# Designing a minibinder against a moss acylphosphatase

The target is acylphosphatase from Physcomitrium patens.

Target sequence: MKGRSDHRMRSRGPDRNSNSKNVHVIISGQVQSVFYRKWTIENATKLCLNGWVRNCKDGTVEAVFSGKPSAVDHILDKCKTGPIRARVANVKVIMAVGPPKKGFHQIG

Starting minibinder sequence: QLSLYGLEIPGYSYNEIEDIIDKILEEMLEHPEEMKKSEKKQYKIFKKLLKKYFPKEYKKFSKKDIKKLFKVTLKNYKKLQ

Predicted structure:
């Protein structure tokens, strides 16, 4: 097989599936009515993440972030601050979930 | 925290109602001069914005529900001041 390069097999080096991270988070504090969902969609989209965000009736924001582990870690760190008017008390990672549909959108 | 201050509208989820409130709130924050006016004038502006951005909902929602939406939106505006 001439022309087949190790570059294609290199994408199979370290398990490339292990380079996908899926997290389910609950964000608490003064996080509703501060445009947190809009902020989350904007930032997750820029980071090429899949998942969703919603406001919960208990006053929290719930999200799933899925994608490159460095991008997931990045959005988790940004969530600790959130949009300018938010007062985030906690970002809790709960049970991991399967990969969501492509794209980042609002649900609920 | 309780759901949207007791506001439930058939066919609309919590987050869909929050979307309506947030869009109008965003517009109100961009025009603080209008928010210095009387509450009666603020309500007129609110209804104009609701009709502009959510014409289907403006037509469908009861007057009681539109007034409740206004009260929640105004409360949120005051919290952000």
């Amino acid at each position: 097989m001439k022309g087949r390069s190790d570059h294609r097999m290199r994408s199979r080096g370290p398990d490339r599936n292990s380079n996908s991270k899926n997290v389910h988070v609950i964000i608490s504090g003064q996080v509703q009515s501060v445009f947190y969902r809009k902020w989350t969609i904007e930032n997750a989209t820029k980071l090429c993440l899949n998942g969703w965000v919603r406001n919960c009736k208990d006053g929290t924001v719930e999200a799933v972030f899925s994608g490159k582990p460095s991008a997931v870690d990045h959005i988790l760190d940004k969530c600790k601050t959130g949009p300018i008017r938010a007062r985030v008390a906690n970002v809790k990672v709960i049970m991991a979930v399967g990969p969501p549909k492509k794209g980042f959108h609002q649900i609920g | 925290q309780l759901s949207l201050y007791g506001l439930e509208i058939p066919g609309y989820s919590y987050n869909e109602i929050e979307d309506i409130i947030d869009k109008i709130l965003e517009e109100m924050l961009e025009h603080p001069e209008e928010m210095k006016k009387s509450e009666k004038k603020q309500y007129k502006i609110f209804k104009k914005l609701l009709k502009k951005y959510f014409p289907k909902e403006y037509k469908k929602f009861s007057k009681k529900d539109i007034k409740k939406l206004f009260k929640v939106t105004l409360k949120n505006y005051k919290k952000l001041q």

Every structure and outcome here is computed by a predictive model, and none comes from a binding measurement.

## Round 1: Positions 25 and 80

The binder takes two swaps, Leu25 to Val and Leu80 to Asp, and computed binding goes down sharply. Leu25, in helix 1, originally rests against target Phe35, and Leu80, in helix 5, against target Arg85. Valine shortens one nonpolar side chain while aspartate replaces the other with a charge. The variant has no reliable docked position, so the starting design remains the current lead.

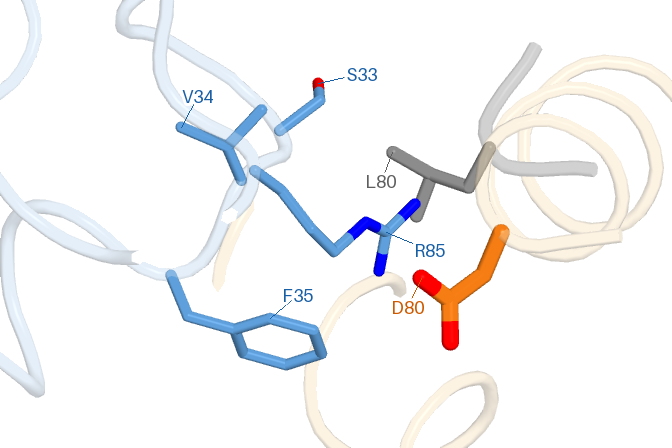
Leu80 to Asp near target Ser33, Val34, Phe35 and Arg85, with the old side chain gray, the new one orange and target residues blue. In every panel, a dashed line is a polar contact in that particular model; a bond that most other predictions lack is treated as absent in the text.

## Round 2: Positions 14 and 26

With Tyr14 to Glu and Glu26 to Arg, computed binding goes far down. Both sit in helix 1. In the current lead, Tyr14 hydrogen-bonds to target Gln32 and lies against target Asn55 and Lys57, while Glu26 touches target Phe35 and forms a salt bridge with target Lys38. Losing the ring or reversing the charge could explain why no dependable complex forms.

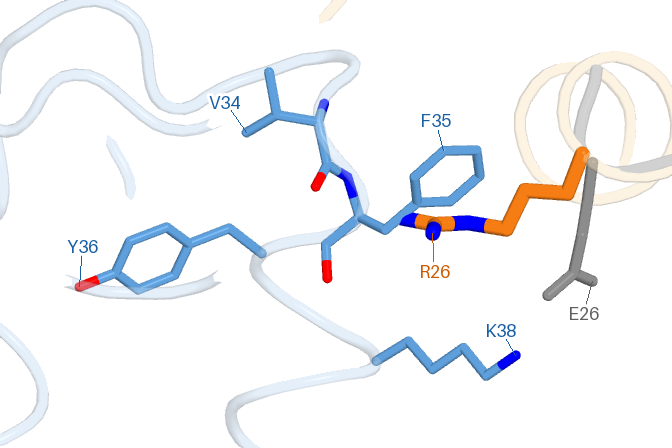
Glu26 to Arg beside target Phe35 and Lys38, with the variant overlaid on the earlier design's pose.

## Round 3: Positions 14 and 80

Tyr14 to Leu and Leu80 to Met send computed binding down. Methionine stays nonpolar, but leucine has no hydroxyl to offer target Gln32. The variant's placement is too uncertain to show which swap matters, and neither is kept.

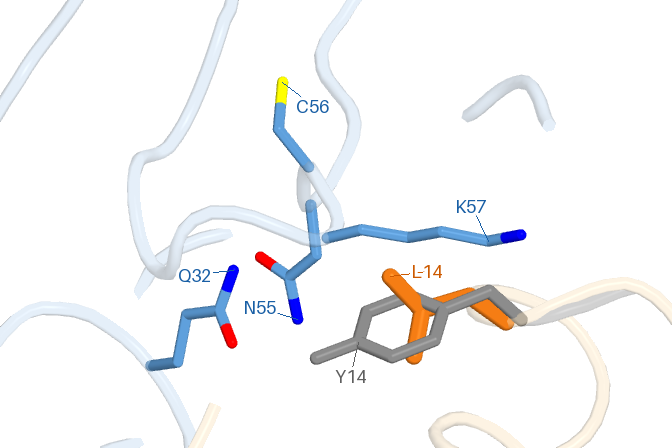
Tyr14 to Leu with target Gln32, Asn55, Cys56 and Lys57.

## Round 4: Positions 1 and 22

Gln1 becomes Ile and Asp22 becomes Leu, and computed binding goes down steeply. Gln1, in the opening loop, has no lasting contact to lose. Asp22, in helix 1, touches target Phe35 and pairs with target Arg37. Leucine cannot form that salt bridge, a plausible reason the variant fails to dock convincingly.

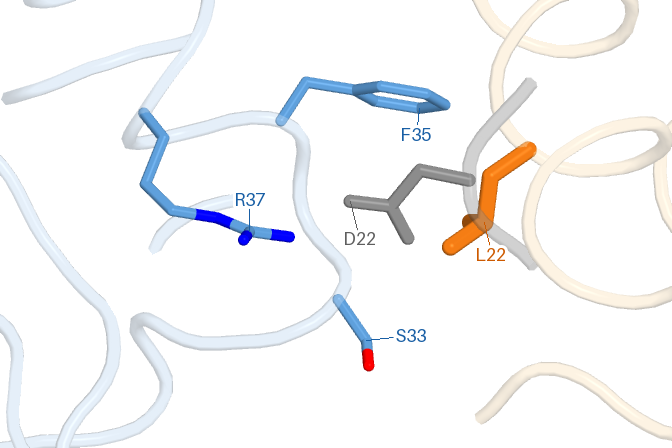
Asp22 to Leu with target Ser33, Phe35 and Arg37.

## Round 5: Positions 14 and 16

After Tyr14 to Trp and Glu16 to Pro, computed binding goes down a long way. Tryptophan is bulkier than tyrosine and lacks its hydroxyl. Glu16 only grazes target Gly108, but proline could disturb helix 1 beside its contact residues. No trustworthy pose emerges, and the current lead stands.

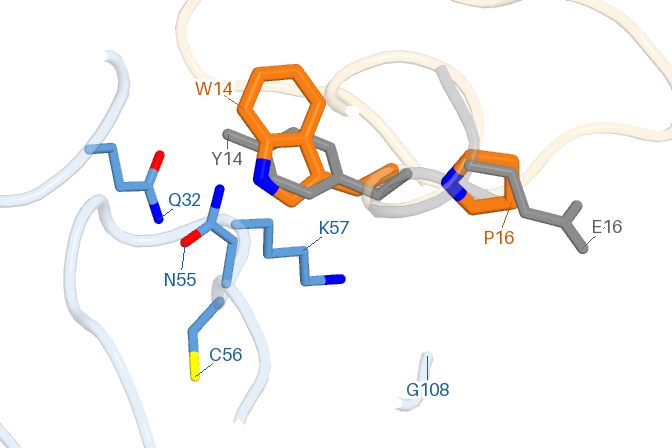
Tyr14 to Trp and Glu16 to Pro near target Gln32, Asn55, Lys57 and Gly108.

## Round 6: Positions 19 and 80

This round pairs Asp19 to Leu with Leu80 to Glu, and computed binding goes down heavily. From helix 1, Asp19 makes a salt bridge to target Arg37 and a hydrogen bond to target Gln106, neither possible for leucine. Glu80 could in principle pair with target Arg85, but there is no credible pose to support that.

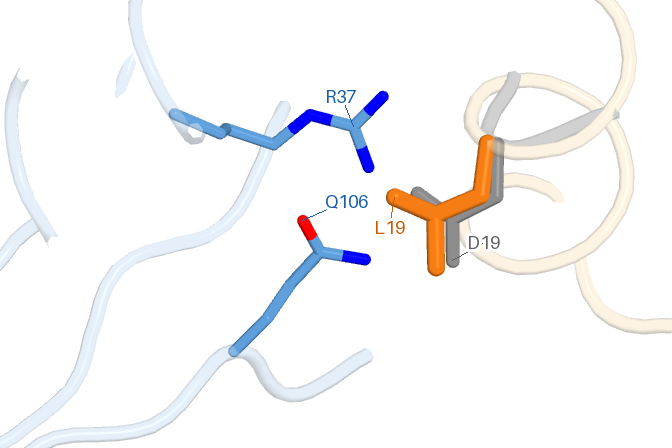
Asp19 to Leu near target Arg37 and Gln106, with the variant superimposed on the earlier design's pose.

## Round 7: Positions 15 and 16

Asn15 to Gln and Glu16 to Thr drive computed binding far down. Asn15, in helix 1, hydrogen-bonds to target Arg37 through both backbone and side chain, and also to the backbone of target Asn55, while touching target Arg54 and Gly108. Glutamine's extra carbon may put the amide out of register, though the pose is unreliable and threonine may contribute too.

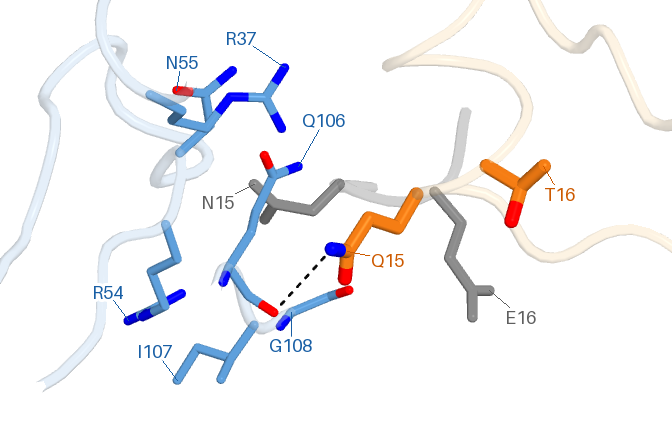
Asn15 to Gln and Glu16 to Thr with target Arg37, Arg54, Asn55 and Gly108.

## Round 8: Positions 1 and 19

The swaps are Gln1 to Asn and Asp19 to Glu, and computed binding goes down sharply, with no settled pose. Position 1 has no regular partner, and position 19 keeps its charge. One reading is that bridging target Arg37 and Gln106 depends on aspartate's length as well as its acidity.

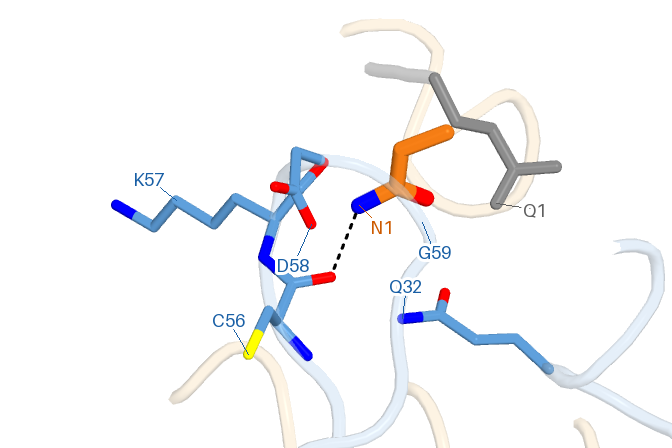
Gln1 to Asn near target Gln32, Lys57 and Asp58.

## Round 9: Positions 14 and 18

Under Tyr14 to Ile and Glu18 to Lys, computed binding goes down greatly. Isoleucine removes the ring and hydroxyl. Lysine replaces a helix 1 acid that hydrogen-bonds to target Asn55, and its positive charge may be unwelcome near target Arg37. The variant cannot be placed with confidence, so the starting design is still the current lead.

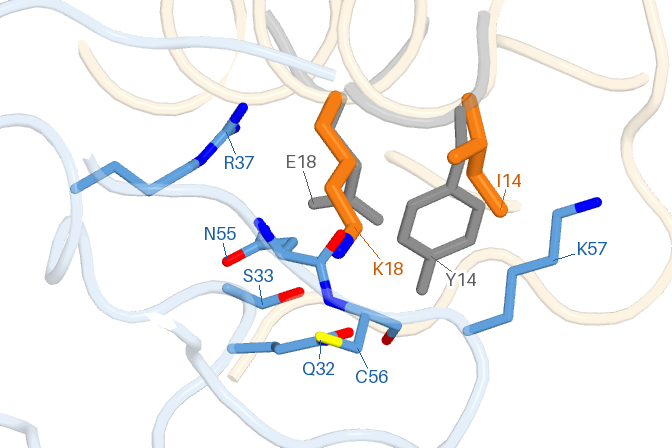
Glu18 to Lys and Tyr14 to Ile near target Gln32, Arg37 and Asn55, with the variant overlaid on the earlier design's pose.

## Round 10: Positions 18 and 22

With Glu18 to Asp and Asp22 to Glu, computed binding goes up. The shorter Asp18 keeps the hydrogen bond to target Asn55 and adds one to target Ser33, plus a salt bridge to target Arg37. The longer Glu22 still pairs with that arginine and now hydrogen-bonds to the target backbone at Ser33 and Phe35.

Elsewhere, binder Tyr14 settles against target Gln32, while binder Ser13 loses its hydrogen bond to the backbone of target Gly108. The two acids appear to fit better at these lengths, though their contributions cannot be separated. Both enter the current lead.

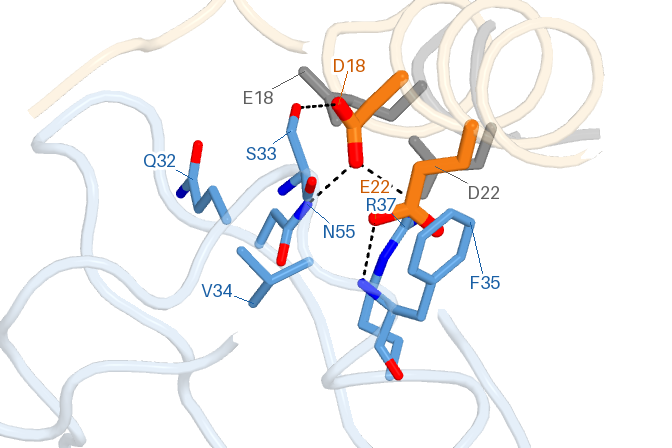
Asp22 to Glu and Glu18 to Asp with target Ser33, Phe35, Arg37 and Asn55.

## Round 11: Positions 13 and 79

Ser13 to Gln and Lys79 to His take computed binding down. Both original residues merely brush the target. Gln13, in the loop before helix 1, now leans on target Gly108, and His79, in helix 5, touches and hydrogen-bonds to target Gln30. These added contacts do not explain the decline, and both swaps are dropped.

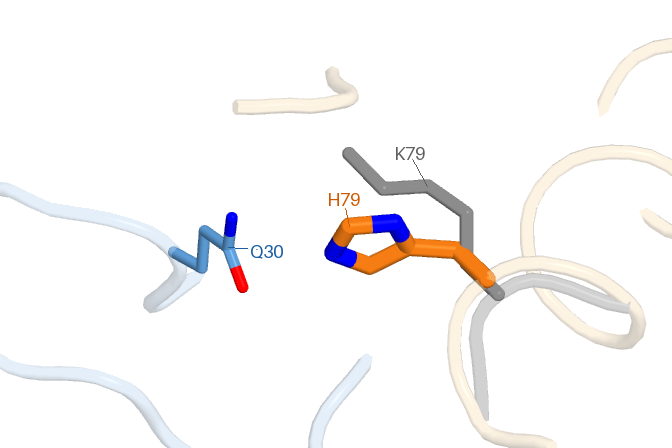
Lys79 to His beside target Gln30.

## Round 12: Positions 25 and 80

Leu25 becomes Lys and Leu80 becomes Phe, and computed binding goes far down. Lysine puts a charge where leucine meets the ring of target Phe35, and phenylalanine may be too bulky for the site by target Arg85. Without a reliable pose, both explanations remain guesses.

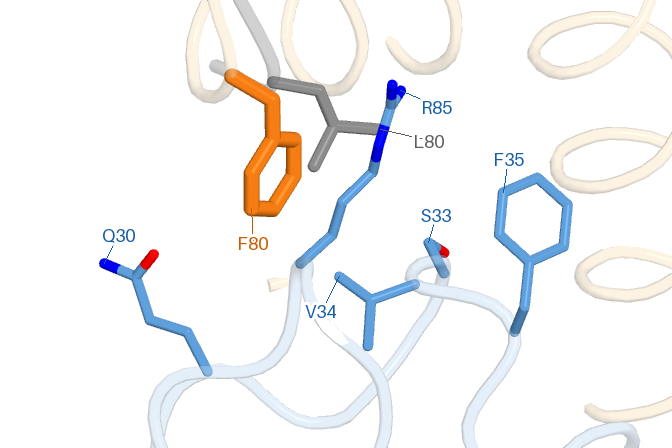
Leu80 to Phe near target Val34, Phe35 and Arg85.

## Round 13: Positions 13 and 14

For Ser13 to Asn with Tyr14 to Gly, computed binding goes down steeply and docking is uncertain. Ser13 hardly reaches the target, whereas Tyr14 now covers target Gln32, Asn55, Cys56 and Lys57. Glycine gives up that whole surface and may also loosen helix 1. The current lead is unchanged.

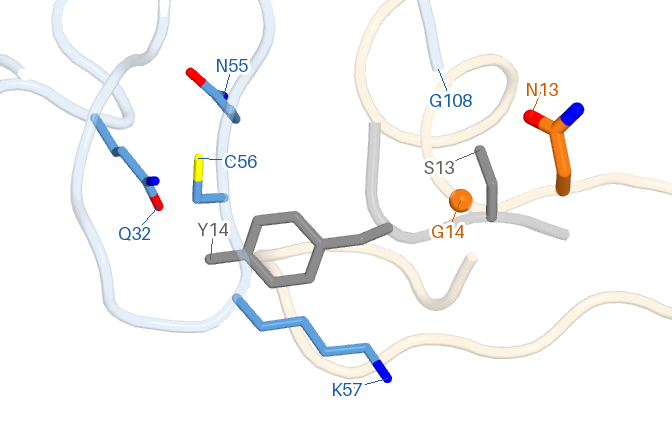
Tyr14 to Gly and Ser13 to Asn with target Gln32, Asn55, Lys57 and Gly108.

## Round 14: Positions 2 and 30

After Leu2 to Asn and Glu30 to Asn, computed binding goes up sharply. Neither original residue has a persistent contact. Asn2 now lies against target Lys57 and hydrogen-bonds to its backbone, and binder Ser3 engages target Gln32 through both backbone and side chain. Asn30, in helix 1, still has no steady partner.

Binder Asp18 loses its hydrogen bond to target Ser33, and binder Glu22 its bond to the backbone of target Phe35. Anchoring the opening loop might outweigh these losses, but removing the charge at position 30 could also matter. This variant becomes the current lead.

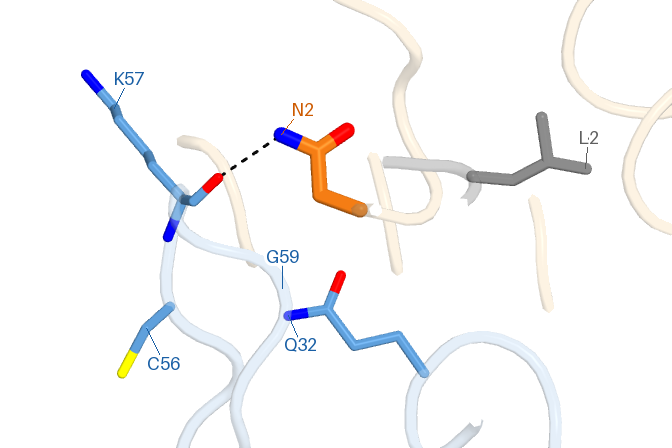
Leu2 to Asn near target Gln32, Cys56 and Lys57, with the old binder overlaid on the new pose.

## Round 15: Positions 25 and 76

Leu25 to Ile and Asn76 to Ile bring computed binding down. Leu25 touches target Ser33 and Phe35, but Ile25 only skims the latter. In helix 5, Ile76 still meets target Ser33 but cannot hydrogen-bond to it as asparagine does. Binder Asp18 and Glu22 gain hydrogen bonds while Asn2 and Ser3 each lose one, apparently a poor trade overall. Neither swap stays.

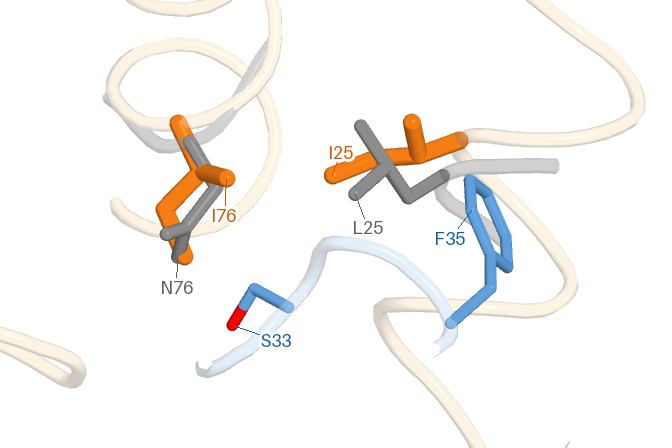
Leu25 to Ile and Asn76 to Ile with target Ser33 and Phe35.

## Round 16: Positions 14 and 25

With Tyr14 to Phe and Leu25 to Glu, computed binding goes down a long way. Phe14 still covers target Asn55, Cys56 and Lys57 but loses target Gln32, suggesting a role for the hydroxyl. Glu25 leaves target Phe35 and scarcely reaches target Ser33. Binder Asn2 and Ser3 lose their hydrogen bonds too. Either swap could be responsible, and the current lead holds.

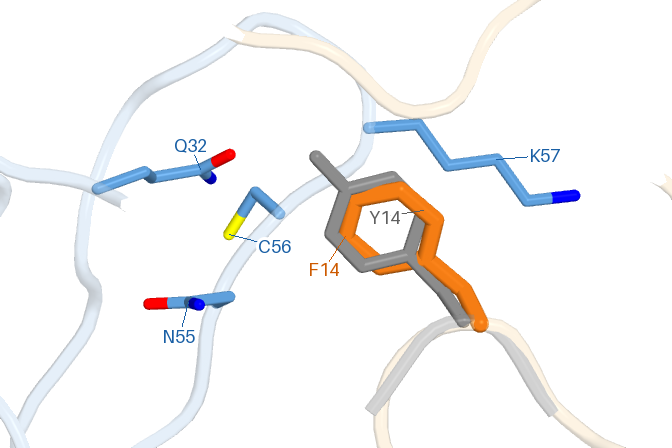
Tyr14 to Phe with target Gln32, Asn55, Cys56 and Lys57.

## Round 17: Positions 3 and 22

Ser3 to Leu and Glu22 to Ile push computed binding far down. Leu3 keeps the backbone hydrogen bond to target Gln32 but loses the side-chain one. Ile22 touches target Phe35 but gives up the salt bridge to target Arg37. Binder Asn15 also loses hydrogen bonds to target Arg37 and Asn55, so the acid may help hold the surrounding network together. Both swaps are discarded.

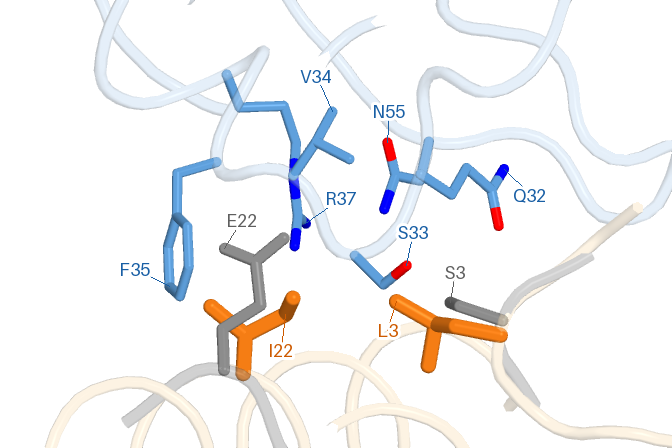
Glu22 to Ile and Ser3 to Leu with target Gln32, Ser33, Phe35 and Arg37.

## Round 18: Positions 2 and 23

Asn2 returns to Leu and Lys23 becomes Pro, and computed binding goes up. Position 2 lets go of target Lys57, and binder Ser3 releases target Gln32. Pro23 rests on target Phe35, where lysine had no lasting contact, and binder Asp18 hydrogen-bonds to both the side chain and backbone of target Ser33.

Proline usually strains a helix, but here it may adjust helix 1 favorably while offering a nonpolar ring. The gain also suggests that the opening loop's hydrogen bonds are dispensable. Both swaps carry into the current lead.

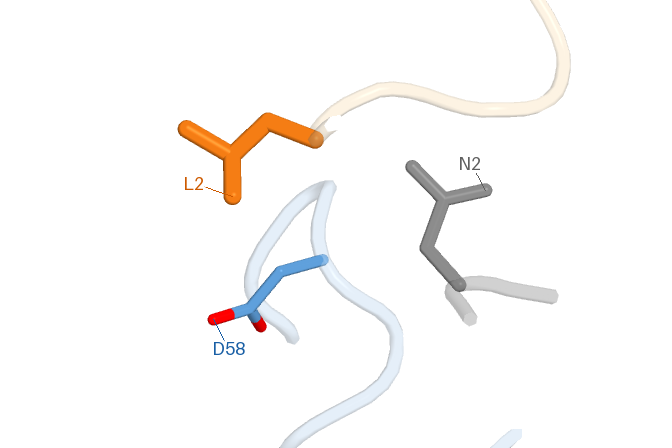
Asn2 to Leu near target Asp58, with the old binder superimposed on the new pose.

## Round 19: Positions 14 and 80

Tyr14 to Lys and Leu80 to Ile send computed binding down sharply, leaving no dependable pose. Lysine trades the ring for a positive charge near target Lys57. Leu80 now rests on target Val34, where isoleucine's branching may fit less well. Neither swap is adopted.

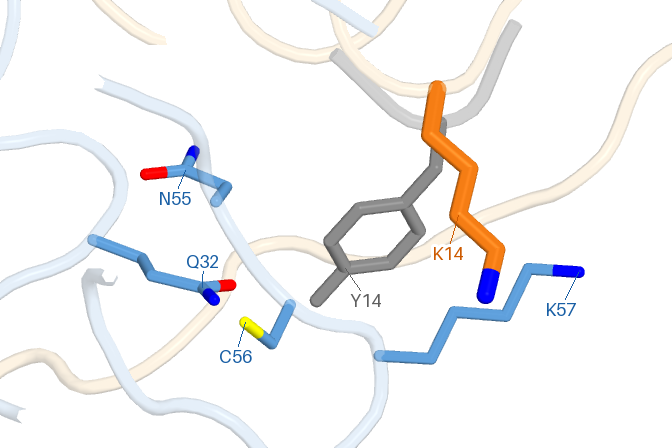
Tyr14 to Lys near target Gln32, Asn55 and Lys57, with the variant overlaid on the earlier design's pose.

## The resulting design and what the target wants

The best design overall comes from round 18. It carries Glu18 to Asp, Asp22 to Glu, Lys23 to Pro and Glu30 to Asn. Its computed binding is far above that of the start, and its interface is predicted with confidence.

Final sequence: QLSLYGLEIPGYSYNEIDDIIEPILEEMLNHPEEMKKSEKKQYKIFKKLLKKYFPKEYKKFSKKDIKKLFKVTLKNYKKLQ

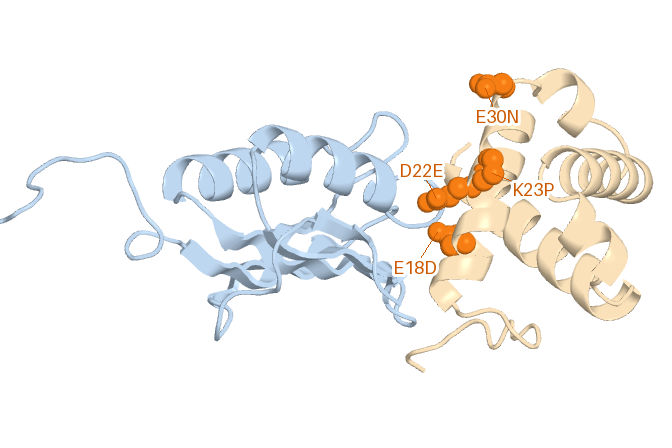
The whole final complex, with the target pale blue, the binder pale orange and side chains that differ from the start as orange spheres.

Because swaps come in pairs, preferences at single positions are inferences. The predictions favor an interface carried by helix 1, with binder Asp18, Asp19 and Glu22 gathered around target Arg37. Length appears to matter along with charge: short acids at 18 and 19, a longer one at 22. Binder Asn15 adds a compact amide linking target Arg37 to the backbone of target Asn55.

At binder position 14 they favor tyrosine, whose ring and hydroxyl together serve target Gln32 and the stretch from Asn55 to Lys57. Every variant replacing it fares worse. The same holds for binder Leu25 and Leu80, which end up against target Ser33 and Val34 respectively.

Toward the edge of the site, the favored design sets binder Pro23 against target Phe35 and keeps binder Asn76 hydrogen-bonded to target Ser33. Target Arg85 receives a salt bridge from binder Glu26, nonpolar contact from Leu29 and, in this final model, a hydrogen bond from Asn30.

The predictions argue against nonpolar or positive replacements for the interface acids, lengthening binder residues 15 or 19, and charging or reshaping Leu25 and Leu80. Extra peripheral contacts alone do not ensure better computed binding.